Target, a DUF4488 domain-containing protein from Parabacteroides: MKTILLLPVLSLWLLLATQAHAQVYHLHLSDNTCRITECVDTPQGVKPLGQTWKGNTFHDRFTLDFDRAIFTWEKEGKETYANKIINHTAKYAHHSFSTEQITANLTINSHRAVLQLIHFQNGQWIQVTYFCEIGN

Starting nanobody (VHH): EVQLVESGGGLVQPGGSLRLSCAASGYTFGINPMGWYRQAPGKGREFVAAIFWSGSTQYADSVKGRFTISRDNSKNTVYLQMNSLRAEDTAVYYCAALSNGDNPRAYWGQGTQVTVSS

Backbone model:
């Protein structure tokens, strides 16, 4: 009798807990290339308005864990960067966030995503655009 | 709004040293990194060094081993220790700060002159 009453309550709590799933995105490339754009300083901020070209990728994978606030970037199966996510905002299918060295925009369309990273390297902001698929 | 004030420029002989300072004031929330750029007459502005809040640093190849950037977070101040100065280091040195976030923006100081001449 007590066991029957506890089972329905525990099942409801488990269902509610699973419905509060973490916002974690696992991204991998759908293309072997990326788009690289030089950024320029404008009165409206640092914008990707400079020269653009194709870049090579390194089997990049990204984990965007908004619940733990962790951004992870792997190249060729090796974690090359991991840092805390700050300034996260989300509106519809668009996520805007940053880390210490990166400003990022994620746009989701079904199981595909575009991840734009603006980062500081050797005195210059560059934007790298990755065309991704959302994985498990 | 962020204001940056540089100091410490001057005239120095080749092989000498100078220490530049840059104090940030105003709304400094989210400022990371801070750094130094320089501009010689008739040339474009050139990156020199940057320091992140974490203490991580980046340097231009032309100054590695001679210049050291450091930061005093309690004073919102960055320093550039310039050793083994050469005539080619002659320039106006600008402090720069970048606001972090969705719409990053660069802030610039007015510059301090460094002249390396015998």
């Amino acid at each position: 009798m007590k066991t029957i009453l506890l089972l329905p309550v525990l099942s409801l709590w488990l269902l509610l807990a699973t419905q509060a799933h973490a916002q974690v995105y696992h991204l991998h490339l759908s293309d072997n290339t990326c788009r690289i754009t030089e950024c320029v300083d404008t009165p409206q901020g640092v914008k990707p308005l400079g020269q653009t070209w194709k870049g090579n990728t390194f089997h990049d994978r990204f984990t965007l864990d908004f619940d733990r606030a962790i951004f992870t970037w792997e190249k060729e199966g090796k974690e090359t960067y991991a840092n805390k996510i700050i300034n996260h905002t989300a509106k519809y299918a668009h996520h805007s966030f940053s880390t210490e060295q990166i400003t990022a925009n994620l746009t989701i369309n079904s199981h595909r995503a575009v991840l734009q990273l603006i980062h500081f390297q050797n005195g210059q902001w560059i934007q790298v655009t990755y065309f991704c698929e959302i994985g498990n | 709004e962020v204001q940056l004030v540089e100091s410490g420029g001057g005239l120095v002989q080749p092989g000498g040293s100078l220490r530049l300072s840059c104090a940030a004031s105003g709304y400094t929330f989210g400022i990371n990194p801070m750094g130094w750029y320089r501009q010689a007459p008739g040339k474009g502005r050139e990156f020199v060094a940057a320091i992140f809040w974490s203490g991580s640093t980046q340097y231009a190849d032309s100054v590695k081993g001679r210049f050291t950037i450091s930061r005093d977070n309690s004073k919102n101040t960055v320093y550039l220790q310039m050793n083994s100065l050469r005539a080619e280091d002659t320039a106006v040195y600008y402090c720069a700060a970048l606001s972090n976030g969705d719409n990053p923006r660069a802030y610039w100081g007015q510059g301090t002159q460094v002249t390396v001449s015998s």

The target site comprised strands bearing Ser98, Thr103 and the hydrophobic Ile118, Phe120 and Trp125, together with loops at Asp41–Lys47, Ile86–Asn87, Glu100–Gln101 and Asn122–Gly123. Residues are numbered sequentially along each chain, not by an antibody scheme. All structures and binding effects came from computed models of the complex, not from measurement.

The first design carried Ala106Arg in CDR3. The alanine had no assignable contacts, because the starting nanobody could not be placed reliably on the target. Predicted affinity rose, and this design became the current lead. Arg106 formed a salt bridge with target Asp41 and a hydrogen bond to the Gly123 backbone, which probably helped fix the binder's orientation.

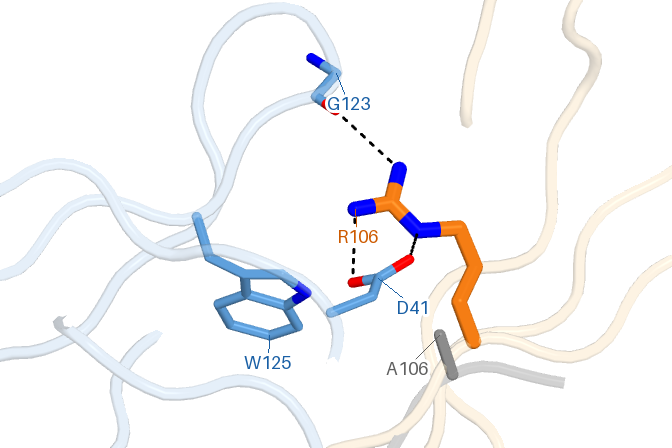
Ala106Arg with target Asp41, Gly123 and Trp125, showing the old side chain in gray, the new one in orange and target residues in blue. Here and below, any dashes link polar atoms that lie close in one sampled model; the text counts only contacts that most of the models share.

Phe52Leu + Ser56Met + Gln58Arg altered CDR2. Phe52 had rested on target Glu100, Gln101 and Phe120, Ser56 had grazed Gln101, and Gln58 had hydrogen-bonded to the Phe120 and Asn122 backbones. The design was expected to be a much weaker binder. No reliable pose remained, possibly because the aromatic packing or the glutamine's bonds had held CDR2 in place.

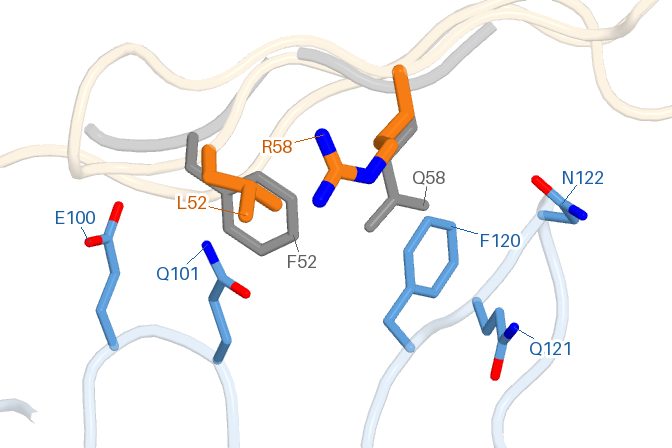
Gln58Arg and Phe52Leu laid onto the earlier pose, with target Glu100, Gln101, Phe120 and Asn122.

Gln58Ile + Asn100Trp + Gly101Val replaced the same glutamine and two CDR3 residues. Asn100 had bonded to the target backbone at Thr99 and Glu100, and the Gly101 backbone to target Thr103. Predicted affinity fell sharply, and the binder's placement became uncertain. Hydrophobic side chains could not supply the amides' hydrogen bonds, and their bulk may have fitted poorly.

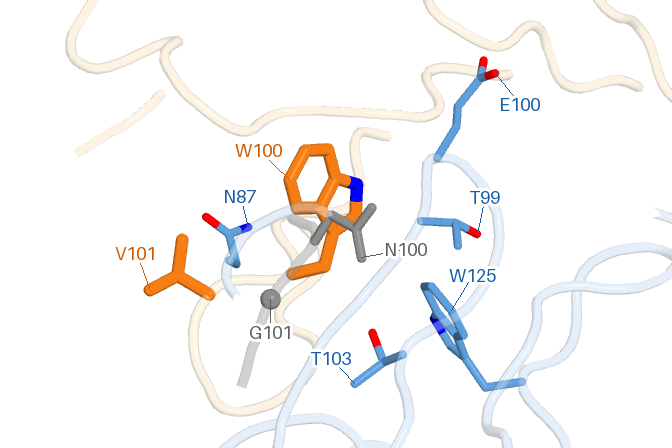
Asn100Trp and Gly101Val laid onto the earlier pose, with target Thr99, Glu100 and Thr103.

Pro33Ile + Leu98Met + Gly101Tyr changed that glycine, a CDR1 proline lying on target Phe120, and a CDR3 leucine against target Phe120 and Trp125. These edits were predicted to improve binding greatly and were carried forward. Ile33 and Met98 kept the same aromatic partners, Tyr101 reached target Ile86, and binder Asn100 gained contact with target Gln101, although some CDR2 and framework contacts lapsed. Better hydrophobic fit was a plausible cause, but no single edit could be credited.

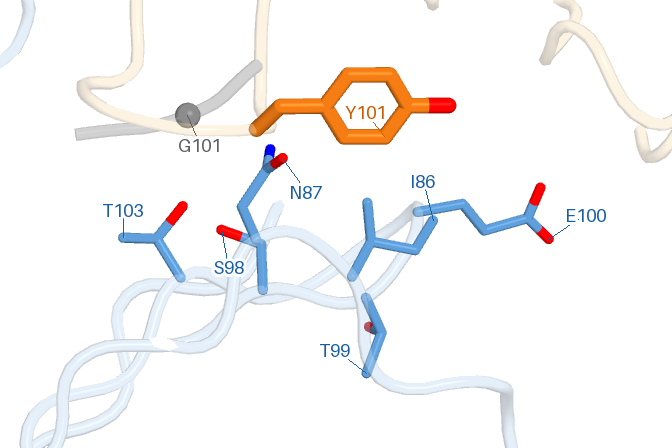
Gly101Tyr with target Ile86, Asn87, Ser98 and Thr103.

Asn100Val replaced an amide that now bonded to target Trp125 and the backbone from Thr99 to Gln101. Predicted affinity fell. Valine packed against target Glu100, Gln101 and Ile102 and kept a backbone bond to Thr103, but in this background that apparently did not repay the lost side-chain bonds.

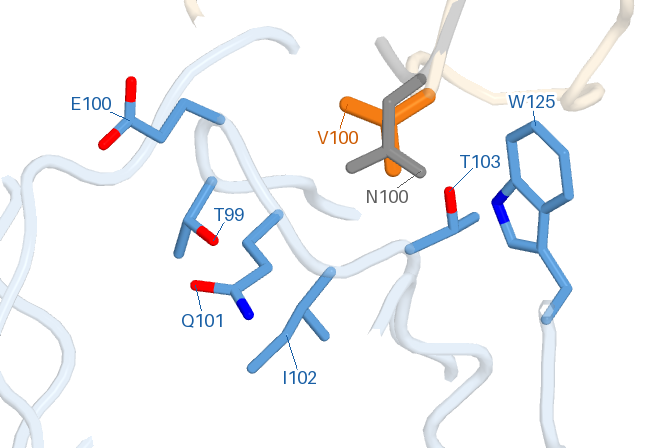
Asn100Val with target Thr99 through Thr103 and Trp125.

Asn32Glu + Asn100Val paired that edit with one in CDR1, where Asn32 had bonded to the backbone of target Glu100. This design was expected to be a weaker binder than the current lead. Glu32 only skimmed target Ile86 and Glu100. New backbone bonds ran from Val100 to target Ser98 and from CDR2 to target Glu100, but seemingly did not make up for those of the asparagines.

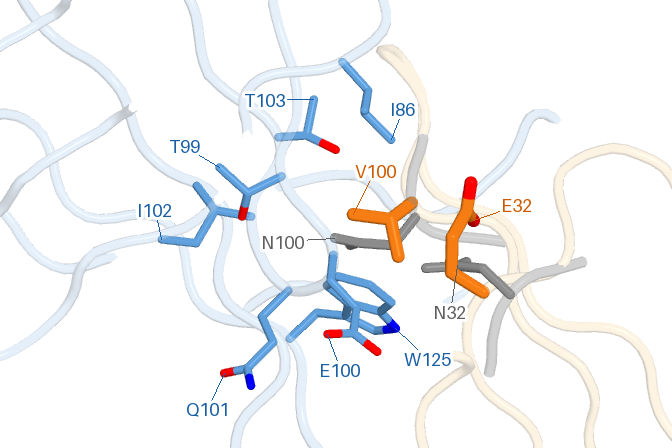
Asn100Val and Asn32Glu with target Ile86, Glu100, Thr103 and Trp125.

Asn32Glu + Trp53Ser combined the same CDR1 edit with removal of a CDR2 tryptophan that had no lasting target contact. The pair was predicted to improve binding and entered the current lead. Glu32 now lay against target Ile86 and Glu100. Ser53 bonded to that Glu100 through both side chain and backbone, joined by the backbone of binder Ser54. A small hydroxyl residue may have let CDR2 close around the carboxylate, though Trp53Ser was not tested alone.

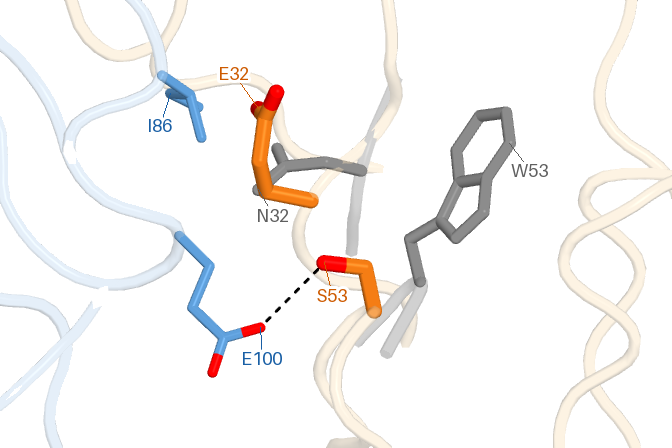
Asn32Glu and Trp53Ser with target Ile86 and Glu100.

Asp102Phe + Arg105Ile made two charged CDR3 residues hydrophobic. Asp102 had lightly touched target Asn87 and Thr103, and Arg105 the target's Pro43–Val46 stretch. Predicted affinity fell. Phe102 packed against target Asn87, Thr89 and Ser96, and Ile105 against Gly45, but binder Pro104 left target Ile118. The new peripheral packing may have drawn CDR3 away from the hydrophobic patch.

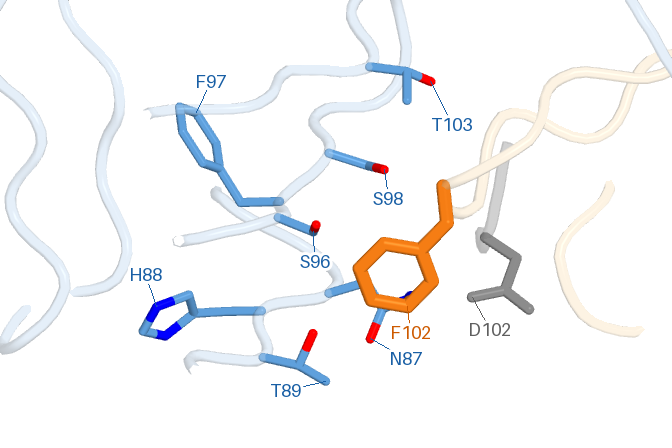
Asp102Phe with target Asn87, Thr89, Ser96 and Ser98.

Ser53Lys put a positive charge where the serine had bonded to target Glu100. The edit was predicted to impair binding. Despite its complementary charge, lysine hardly met the glutamate, suggesting that close hydrogen-bond geometry mattered more here.

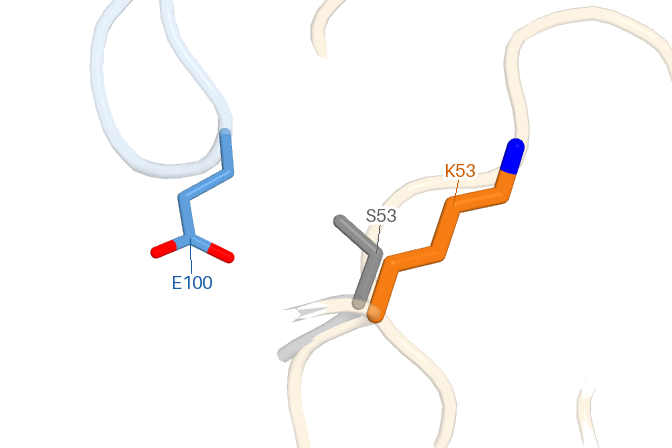
Ser53Lys with target Glu100.

Asn100Val + Asp102Asn + Asn103Thr + Arg106Lys reworked CDR3. Asn100 had engaged target Ser98–Glu100, Thr103 and Trp125, while Asp102 made only glancing contact. Asn103 had bonded to the target Gln44 backbone, and Arg106 to target Asp41 and Gly123. The design was expected to be a stronger binder and became the current lead. Val100 sat on target Ser98, its backbone bonding to target Ser98 and Thr103, and Asn102 stayed peripheral. Binder Thr103 packed against target Gly45 and Lys47, Lys106 met target Val46, and Arg105 bonded to the target Pro43 backbone. A closer fit along this loop may have outweighed the lost salt bridge and a valine that had been unfavorable alone.

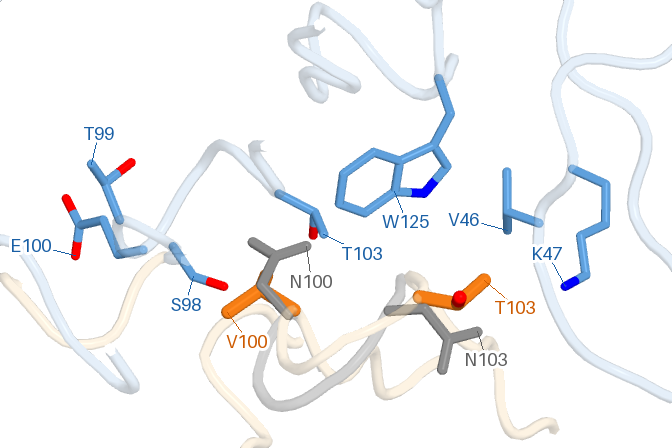
Asn100Val and Asn103Thr with target Val46, Lys47, Ser98 and Thr103.

Gln58His + Val100Asn + Pro104Ile + Arg105Lys restored the asparagine at binder position 100 alongside three other edits. Gln58 and Arg105 had bonded to the target backbone at Asn122 and Pro43, respectively, and Pro104 had nestled among target Val46, Thr103, Ile118 and Trp125. Predicted affinity fell steeply. Asn100 recovered its bonds to target Thr99 and Glu100, and Ile104 kept most of the proline's contacts. However, His58 and Lys105 found no stable partners and binder Thr103 lost its packing, which together probably cost more.

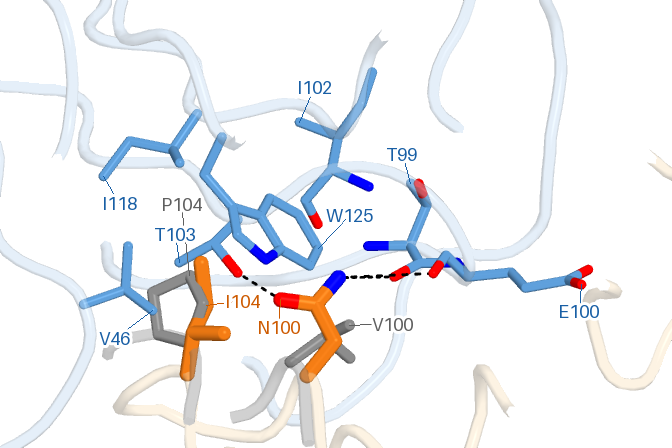
Val100Asn and Pro104Ile with target Val46, Thr99, Glu100, Ile118 and Trp125.

Glu32Ile removed a carboxylate that had lain against target Ile86 and the like-charged Glu100. It was predicted to impair binding severely. Isoleucine kept both packing partners, but the backbones of binder Ser53 and Ser54 lost their bonds to target Glu100. Despite the apparent repulsion, Glu32 may have supported the neighboring CDR2 conformation.

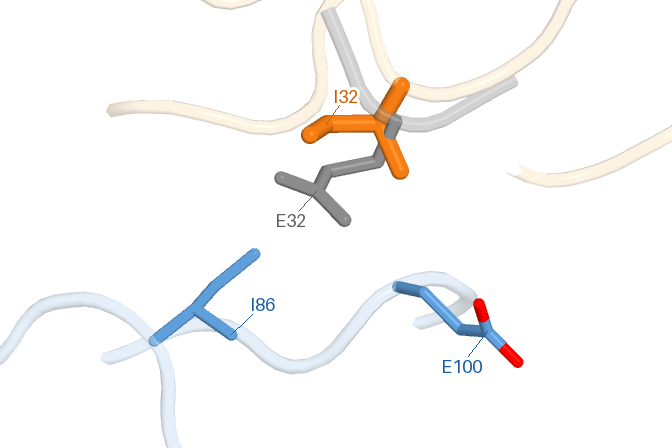
Glu32Ile with target Ile86 and Glu100.

In Ser54Tyr + Ser56Asn + Arg105Ile, the first serine had bonded to target Glu100, the second had brushed it, and the arginine had bonded to target Pro43. A much weaker binder was expected. Tyr54 kept the backbone bond but traded the side-chain bond for packing, Asn56 remained marginal, and Ile105 scarcely reached target Gly45. The lost polar contacts were the likely cost.

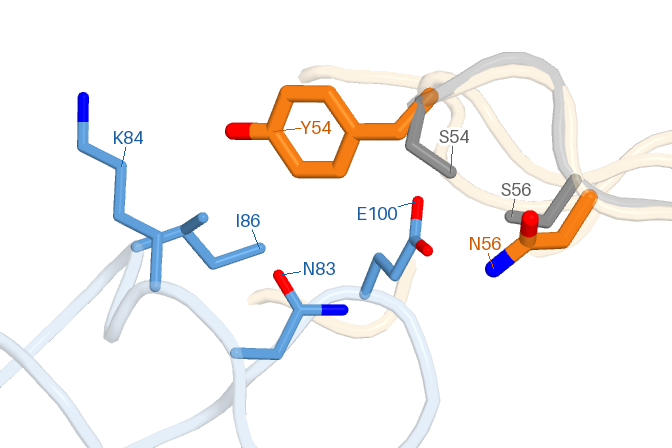
Ser54Tyr and Ser56Asn with target Asn83, Lys84, Ile86 and Glu100.

Val100Arg lengthened the residue whose backbone bonded to target Ser98 and Thr103. Predicted affinity fell markedly. Arginine reached target Glu100, Gln101 and Trp125, but the earlier backbone bonds vanished and binder Glu32 lost its packing. The long side chain appeared to gain its contacts by displacing others.

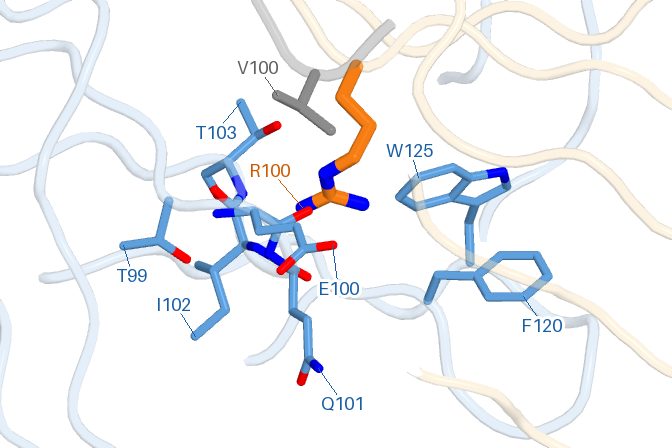
Val100Arg with target Glu100, Gln101, Thr103 and Trp125.

Val100His + Pro104Val + Arg105His + Lys106Gly changed that valine and three residues lining the target loop at Pro43 and Val46. The set was predicted to impair binding greatly. The backbone of His100 bonded to target Asn87 instead of Ser98 and Thr103, and Val104 lacked the proline's contacts with target Thr103 and Ile118. His105 made only faint contact and Gly106 none that persisted, so CDR3 had probably loosened along its length.

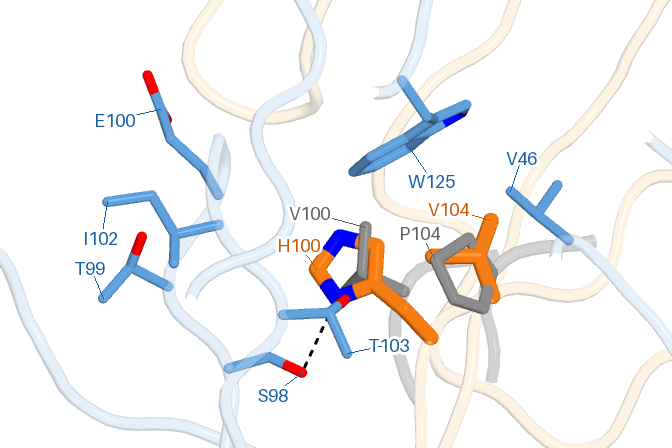
Val100His and Pro104Val with target Val46, Ser98, Thr103 and Trp125.

Gln58Leu + Arg105Tyr replaced the side chains bonded to the target backbone at Asn122 and Pro43. Predicted affinity fell far below that of the current lead, and the model settled on no dependable arrangement. Losing polar anchors on separate target loops could explain this, although their shares were not resolved.

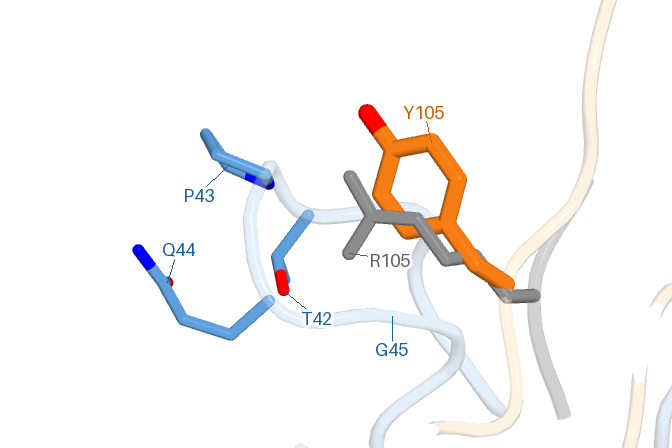
Arg105Tyr laid onto the earlier pose, with target Thr42, Pro43, Gln44 and Gly45.

Thr103Asn + Lys106Ala changed the binder residues packed against target Gly45, Val46 and Lys47. The design was expected to be a weaker binder. Both new residues made only slight contact, and a new bond from binder Trp108 to target Asp41 did not compensate. This suggested that side-chain packing along the loop was useful.

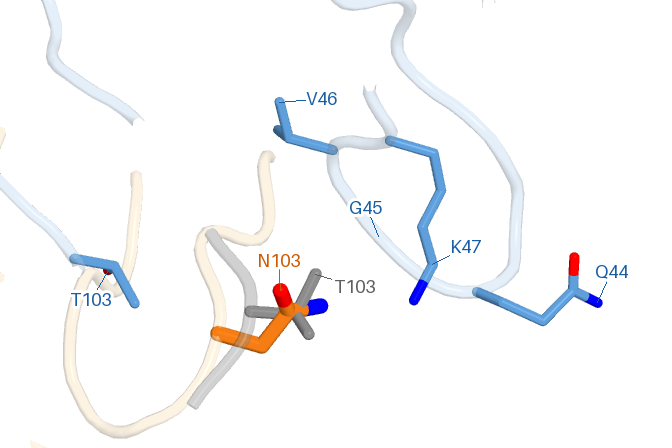
Binder Thr103Asn with target Gln44 through Lys47 and Thr103.

The best design overall carried Asn32Glu + Pro33Ile + Trp53Ser + Leu98Met + Asn100Val + Gly101Tyr + Asp102Asn + Asn103Thr + Ala106Lys. It had a confidently modelled interface and was expected to be a much stronger binder than the starting nanobody.

Its sequence: EVQLVESGGGLVQPGGSLRLSCAASGYTFGIEIMGWYRQAPGKGREFVAAIFSSGSTQYADSVKGRFTISRDNSKNTVYLQMNSLRAEDTAVYYCAAMSVYNTPRKYWGQGTQVTVSS

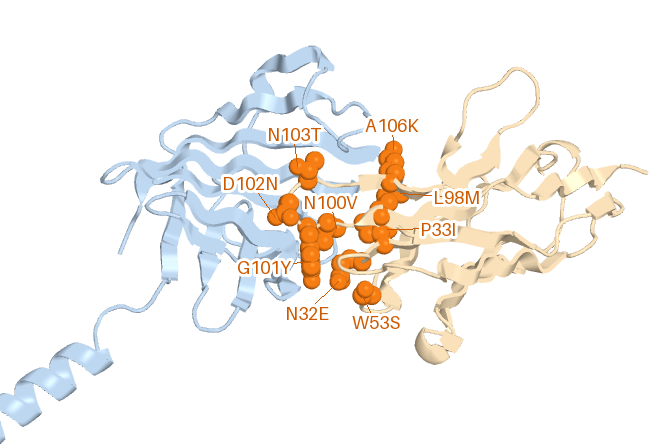
The whole final complex, with the target in pale blue, the binder in pale orange and side chains that differ from the start as orange spheres.

The predictions favored hydrophobic cover for target Phe120 and Trp125, supplied by binder Ile33, Ala50, Phe52, Met98 and Pro104, with the aromatic Tyr101 on target Ile86 and Asn87. Target Glu100 was best met by small hydrogen-bonding residues at binder positions 53 and 54, with glutamate at 32. Binder Gln58 and the framework residues Tyr37 and Phe47 held the target's Asn122–Gly123 loop, while binder Thr103, Pro104, Arg105 and Lys106 lined its Pro43–Lys47 loop. Binder position 100 suited a compact residue that preserved backbone bonds to the target strands, with valine favored only alongside the accompanying CDR3 edits.

The predictions disfavored lysine at binder position 53, isoleucine at 32 and arginine at 100, although each looked like a better charge match for target Glu100. Bulky residues at 100 and every replacement of Gln58, Pro104 or Arg105 also accompanied lower predicted affinity, though those three residues were never edited alone.